The binder covered a patch on two helices of a 2'-5' RNA ligase family protein from Microbacterium. The middle of this surface was largely hydrophobic, and the rim offered arginine and histidine side chains along with the exposed backbone of loops.

Target sequence: MEHHRLVTIMATPGEVAATVDRRRRPVHVTLVGNFHVDPKAHDVLSTDLATVTSSVQAFQVRLGPAAQFGGSHNIPVLLAEHPMFHLLHTALAARVKGLTGFAAAEPAYWTGGYRPHVTLGTVVNAVEGELLTVNWITLVALEGRTGRRLSTVQLTPR

Starting design, a minibinder of 89 residues: MTELEKAVEALIELLDGPEADEVLAEIAEELGDEVADVVSVFKAITSDMSIPEREEIGVALTERLAKGNPEMKEKIQKLLAKFHGRKLN

In silico complex, binder last:
């Protein structure tokens, strides 16, 4: 039985490398959490990404307040609230739910449960009040400890 | 629930019609340029979707704009009621 591919869509200030170490991800805000799709759906998914982002210009979000995520409230984050994240999340979610083999890994965090944020860690040490510019939106396949860039869109400068 | 959906539907109809620029300017004046930009993107990226899909997205966006912000919520409610009363049907 063919294994469905796990993917995610993320927003970043800089271009995401073709291969990403998942333990050392650049600063990013997840637009669409991890989900499975049939590998055959990749071209449609890439087209949907391009369509949804085609009119979006680069934008800034102020990071904060700090919060703790996860079931044990032990994952430090900075919230990244901006209406563009919510629009993009909802529009992308509407399109990807129709794709062959779709299954959200954690459906509770989709739509009403979506809370845009930056996860803090040893590589990412953002501070509350800092401005993050979203310049890139990237579809990443998650393959064990690595992520592979499947497609990317550079947002139009303001 | 049906009242918010009706108001969002009315907004979508205005954005698809000849008054779209005036509606966006009213949004910018009352809610700010950033919100108006988001609504303009909403119009553009959902234009090929069915009306029910666009309403669902518009309702979700409205709820997020209002969340935790009572002043914004009041402004949104007044503006949507104004647009609902303006519908041409």
């Amino acid at each position: 039985m063919e294994h469905h591919r796990l993917v995610t869509i993320m927003a970043t200030p800089g271009e995401v490398a073709a291969t990403v170490d998942r333990r050392r991800r650049p600063v990013h805000v997840t637009l669409v959490g991890n989900f499975h799709v049939d590998p055959k759906a990749h071209d449609v998914l890439s087209t949907d990404l391009a369509t949804v982002t085609s009119s979006v210009q680069a934008f800034q979000v102020r990071l904060g307040p700090a919060a703790q995520f996860g079931g044990s409230h032990n994952i430090p984050v900075l919230l990244a609230e901006h209406p563009m994240f919510h629009l993009l999340h909802t529009a992308l979610a509407a399109r990807v739910k129709g794709l062959t083999g779709f299954a959200a890994a954690e459906p509770a965090y989709w739509t009403g449960g979506y809370r845009p944020h930056v996860t803090l860690g040893t590589v990412v040490n953002a501070v509350e009040g800092e401005l993050l510019t979203v310049n890139w939106i990237t579809l990443v396949a998650l393959e064990g400890r690595t992520g592979r860039r499947l497609s990317t869109v550079q947002l139009t400068p303001r | 629930m049906t009242e918010l959906e009706k108001a969002v539907e009315a907004l979508i109809e205005l954005l698809d019609g000849p008054e779209a620029d005036e509606v966006l300017a009213e949004i910018a004046e009352e809610l700010g340029d950033e919100v108006a930009d988001v609504v303009s993107v909403f119009k553009a990226i959902t234009s090929d979707m069915s009306i029910p899909e666009r309403e669902e997205i518009g309702v979700a966006l409205t709820e997020r704009l209002a969340k935790g912000n009572p002043e914004m919520k009041e402004k949104i409610q007044k503006l949507l009621a104004k647009f609902h009363g303006r519908k041409l049907n």

Every structure and outcome described here came from computation, with no affinity ever measured.

In the starting model, V38, V41, F42 and I45 of the binder's third helix gathered around target L87, while its fourth helix contributed I57, R64 and L65. At the edges, binder D37 and D48 formed salt bridges with target R158 and R95, respectively. Each new design was made from the best one so far, called the template, and compared with it.

The first design combined D37S with M49F, and the pair was predicted to be tolerated, with no clear change. Serine gave up the salt bridge to target R158. In the loop after the third helix, phenylalanine kept methionine's contact with target R95 and added A91, although binder I45 lost its backbone hydrogen bond to R95. Gains and losses may have cancelled, and the starting design remained the template.

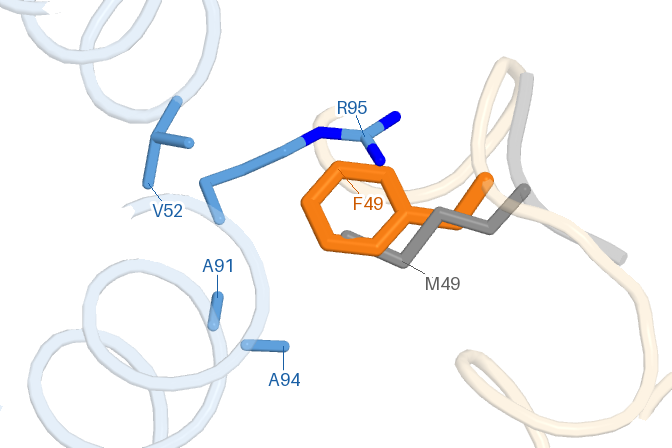
M49F near target A91 and R95, with the old side chain in gray, the new one in orange and target residues in blue. In every panel, a dashed line is a polar contact in that particular model; only those that persist from model to model count as bonds in the text.

With R64M and L65W in the fourth helix, the modelled interaction got weaker. Arginine had rested against target H86 and hydrogen bonded to the backbone of T111 and G112. Methionine lay against target P83 and H86, but its side chain could not donate those bonds. Tryptophan, like leucine, touched only target P83. Either mutation could have been responsible, and neither was kept.

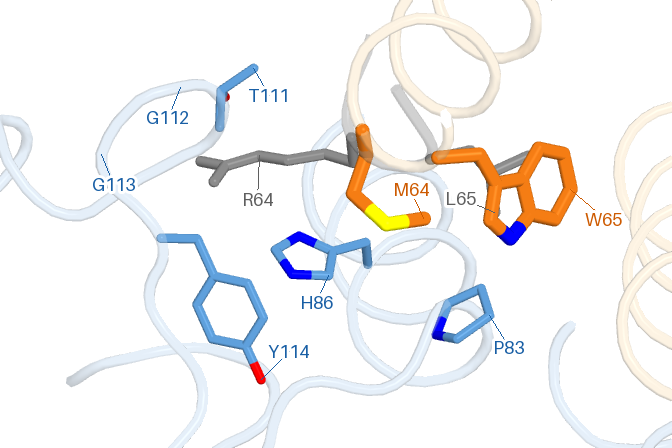
R64M and L65W beside target P83, H86 and the loop from T111 to Y114.

L65F alone was disfavored by the calculation. The ring met target P83 just as leucine had, and binder L61 even gained contact with target L87, so the contacts did not explain the decline.

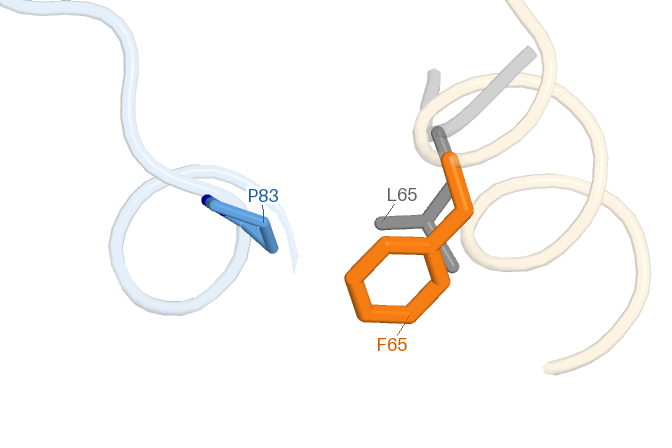
L65F next to target P83.

The next design carried M49I and R64Q, which together were predicted to be damaging. Isoleucine only grazed target R95, and the backbone hydrogen bond from binder I45 to that arginine disappeared. Glutamine hydrogen bonded to target H86 but, in this model, missed the backbone of T111 and G112. With two regions disturbed, the cost could not be assigned to either mutation.

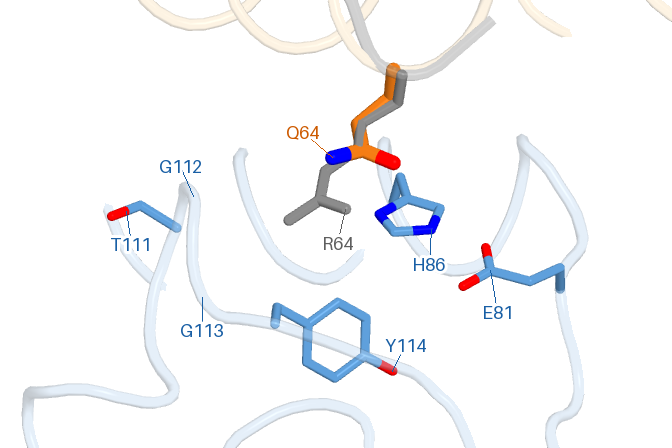
R64Q with target H86, T111 and G112.

I45Y with M49Q made the modelled interaction much weaker. Isoleucine had nestled among target V52, L87 and A91, and methionine had leaned on R95. The mutant could not be placed reliably on the target, so its contacts were unknown. Tyrosine may have been too bulky for the site, though the glutamine could also have contributed.

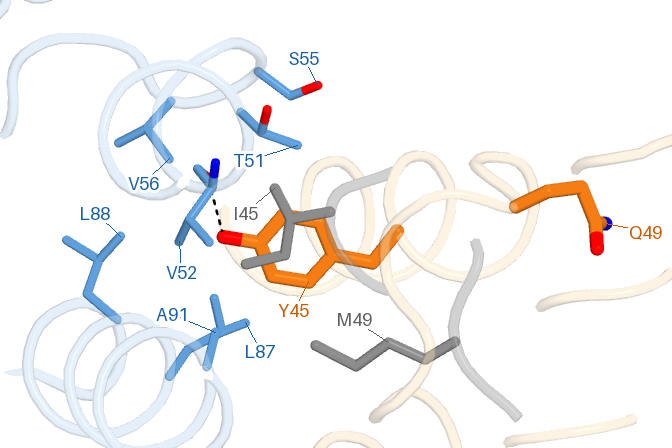
I45Y and M49Q, shown with target V52, L87 and A91.

L61G, in the fourth helix, was predicted to be damaging. Leucine had only brushed target P83 and L87, and glycine made no lasting contact. Elsewhere, binder V38 lost target L87 and binder I57 lost target A91, while binder V41 gained target V56. The leucine may have supported its neighbors, or the flexibility of glycine may have loosened the helix.

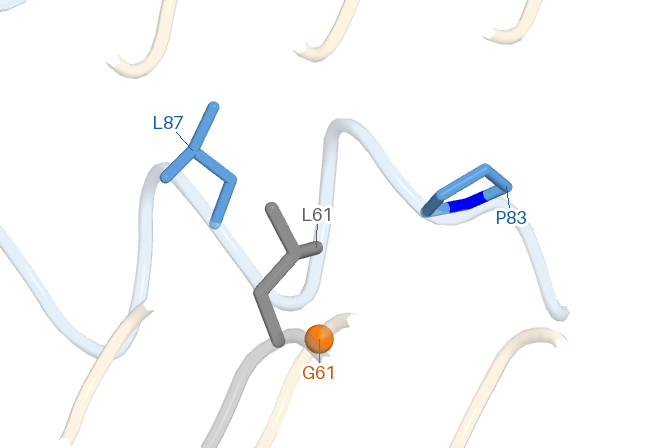
L61G opposite target P83 and L87.

The calculation disfavored R64K. Lysine preserved the positive charge and the contact with target H86, but lost the hydrogen bonds to the backbone of T111 and G112. This single mutation suggested that bonding to the loop mattered, and that charge alone could not replace it.

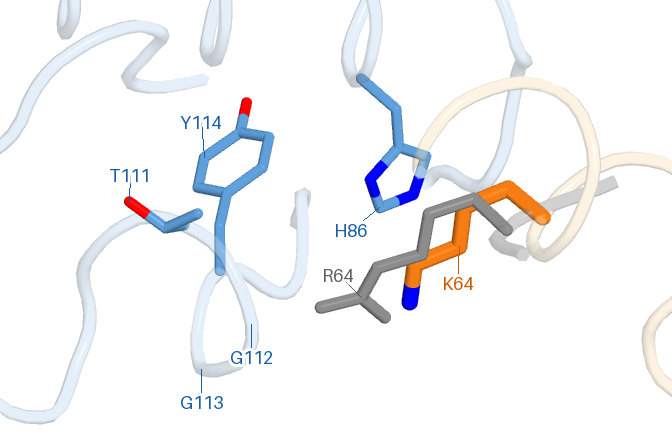
R64K beside target H86 and the loop containing T111 and G112.

With V38T, in the third helix, the modelled interaction got stronger. Valine had touched target P83, M84 and L87. Threonine, similar in shape, stayed against P83 and L87 and added a hydrogen bond to the backbone of M84. Its hydroxyl plausibly satisfied a polar group within an otherwise hydrophobic patch. The surroundings shifted too: binder L61 settled against target H86 and L87, binder E34 traded its hydrogen bond to target H82 for contact with P83, and binder I45 and M49 lost their links to target R95. This design became the template.

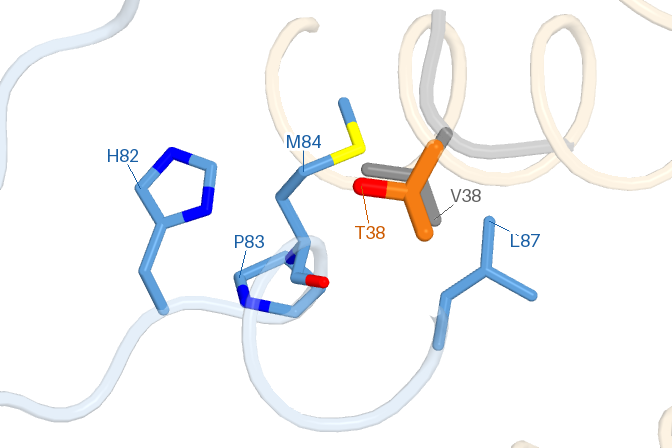
V38T among target H82, P83, M84 and L87.

I45K together with L61N was predicted to be severely damaging. In the template, I45 touched target V52 and L87, and L61 touched target H86 and L87. No dependable arrangement of the complex emerged for the mutant. Placing a charge and an amide against this largely nonpolar surface was a likely cause, but their effects could not be separated here.

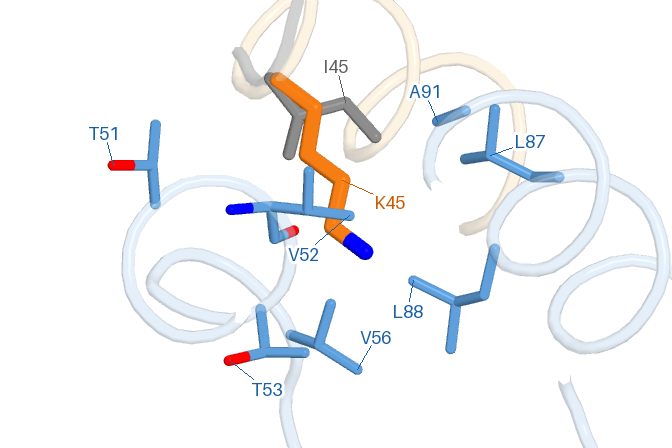
I45K, overlaid on the template's pose, near target V52, L87 and A91.

D37G weakened the modelled interaction. The salt bridge to target R158 vanished, as did the hydrogen bond from binder T38 to target M84 and the contact of binder E34 with target P83. Since the earlier design containing D37S had lost the same bridge without clear cost, glycine may have done additional harm by unsettling the helix beside T38.

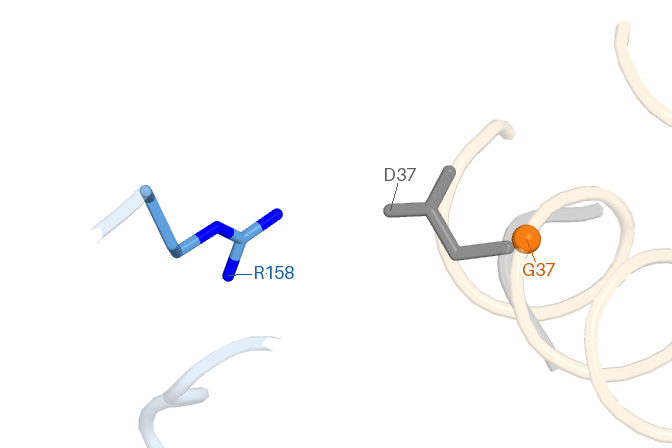
D37G facing target R158.

A44Q, further along the third helix, was predicted to be tolerated. Alanine had scarcely reached target S55, whereas glutamine lay against it and formed a hydrogen bond. That brought no clear gain, perhaps because a bond at the rim competes with water, and the mutation was not carried forward.

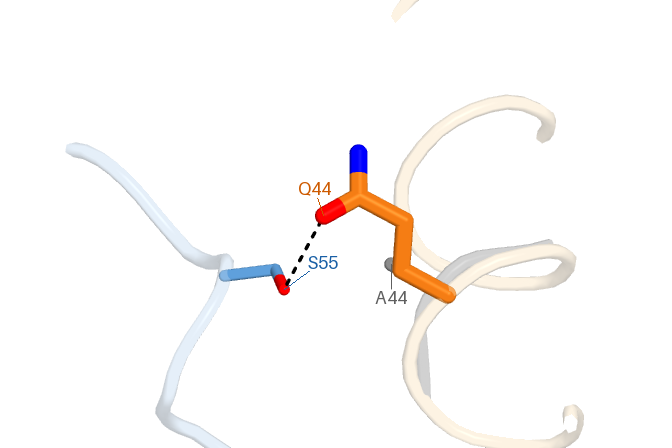
A44Q alongside target S55.

The pairing of V41I and F42W was strongly disfavored by the calculation. Isoleucine kept valine's contacts with target M84 and L87 and added S55 and V56, while tryptophan stayed on L87 as phenylalanine had. Binder T38 now touched target M84 but no longer hydrogen bonded to it. Extra bulk at the center may have changed how the helix sat, although the contacts hardly accounted for so large a drop.

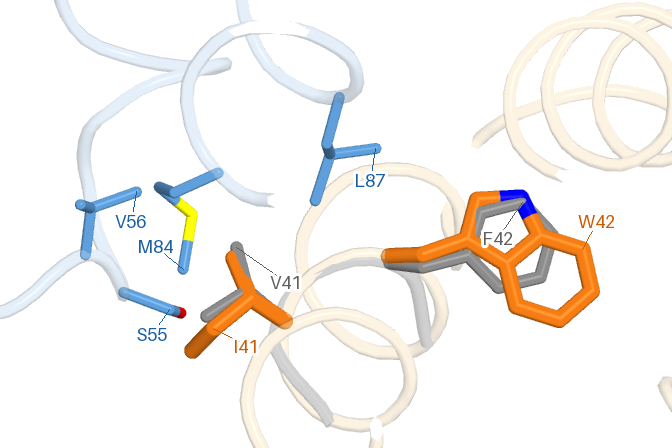
V41I and F42W with target S55, V56, M84 and L87.

With I45K alone, the modelled interaction became far weaker. Isoleucine had fitted against target V52 and L87, but the lysine design yielded no trustworthy placement. This mutation was therefore sufficient for a large loss without L61N, probably because burying a charge among hydrophobic side chains is costly.

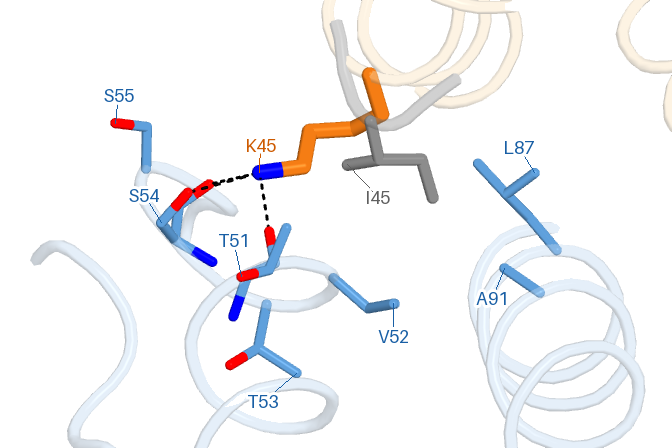
I45K in the vicinity of target V52, L87 and A91.

D37E combined with A44N was predicted to be advantageous. Glutamate, one methylene longer than aspartate, retained the salt bridge to target R158 and also lay against M84. Asparagine, like alanine, only skimmed target S55. Binder M49 regained target R95, while binder E34 lost target P83. The contacts pointed toward the glutamate's longer reach, but neither mutation was tested alone. Both joined V38T in the template.

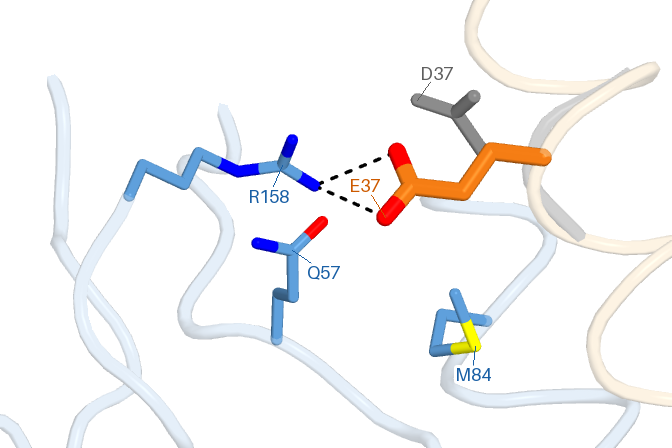
D37E near target Q57, M84 and R158.

A design with I45A and R64Q was favored by the calculation. Alanine gave up target L87 but kept V52 and the backbone hydrogen bond to R95, which was present again in the template. Nearby, binder V41 reached target V56 and binder N44 hydrogen bonded to target S55, as though the smaller residue let the helix sit closer. The template's R64 had bonded to the backbone of target G112 and Y114; glutamine bonded to that of T111 and G112, and also to H86. It had missed this loop when paired with M49I, so its fit appeared to depend on context. The gain belonged to the pair, and both mutations entered the template.

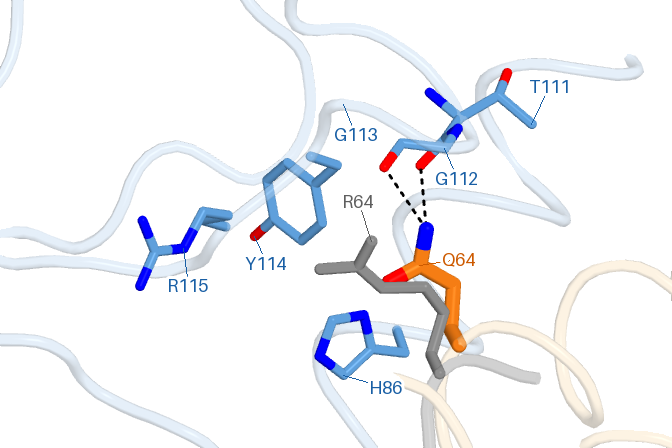
R64Q with target H86 and the loop from T111 to R115.

E34Q and I57V left the modelled interaction about as strong as before. Glutamine, in the third helix, kept target H82 and added P83. Valine, in the fourth, held target T90 and A91 but fell short of A94, while binder A60 gained target T90. These small exchanges may have balanced, and the template was retained.

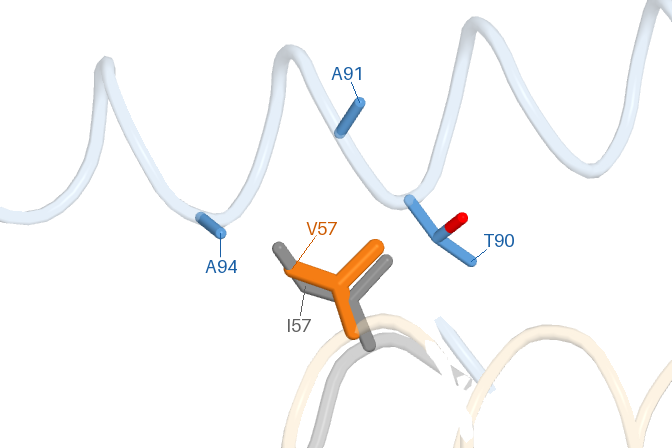
I57V against target T90, A91 and A94.

The best design overall carried D37E, V38T, A44N, I45A and R64Q. Its interface was predicted with confidence, and its modelled interaction was much stronger than that of the starting design.

Final sequence: MTELEKAVEALIELLDGPEADEVLAEIAEELGDEVAETVSVFKNATSDMSIPEREEIGVALTEQLAKGNPEMKEKIQKLLAKFHGRKLN

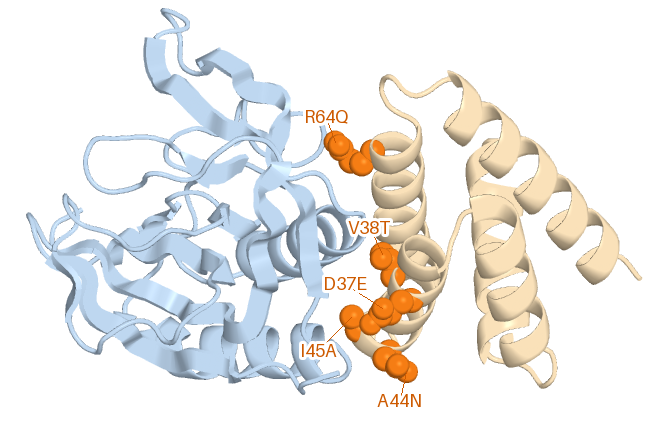
The whole final complex, with the target in pale blue, the binder in pale orange and side chains that differ from the start as orange spheres.

Taken together, the predictions favored a hydrophobic center of moderate size, with binder V41, F42 and L61 around target L87, a small nonpolar residue at binder position 45 against target V52, and binder I57 and L65 on the flanks. Around it, they favored polar side chains able to reach the target's backbone: threonine at 38 for M84, and at 64 a hydrogen bond donor for the loop around G112, either arginine or, in a suitable context, glutamine. At the rim, the best design paired binder E37 and D48 with target R158 and R95, and binder N44 with target S55. The changes to avoid, according to the calculation, were lysine at binder position 45, glycine at helical positions 37 and 61, phenylalanine at 65, and side chains at 64 that let go of the loop. Designs with added bulk at 41 and 42, tyrosine at 45 or tryptophan at 65 were also disfavored, although those mutations were only tried in pairs.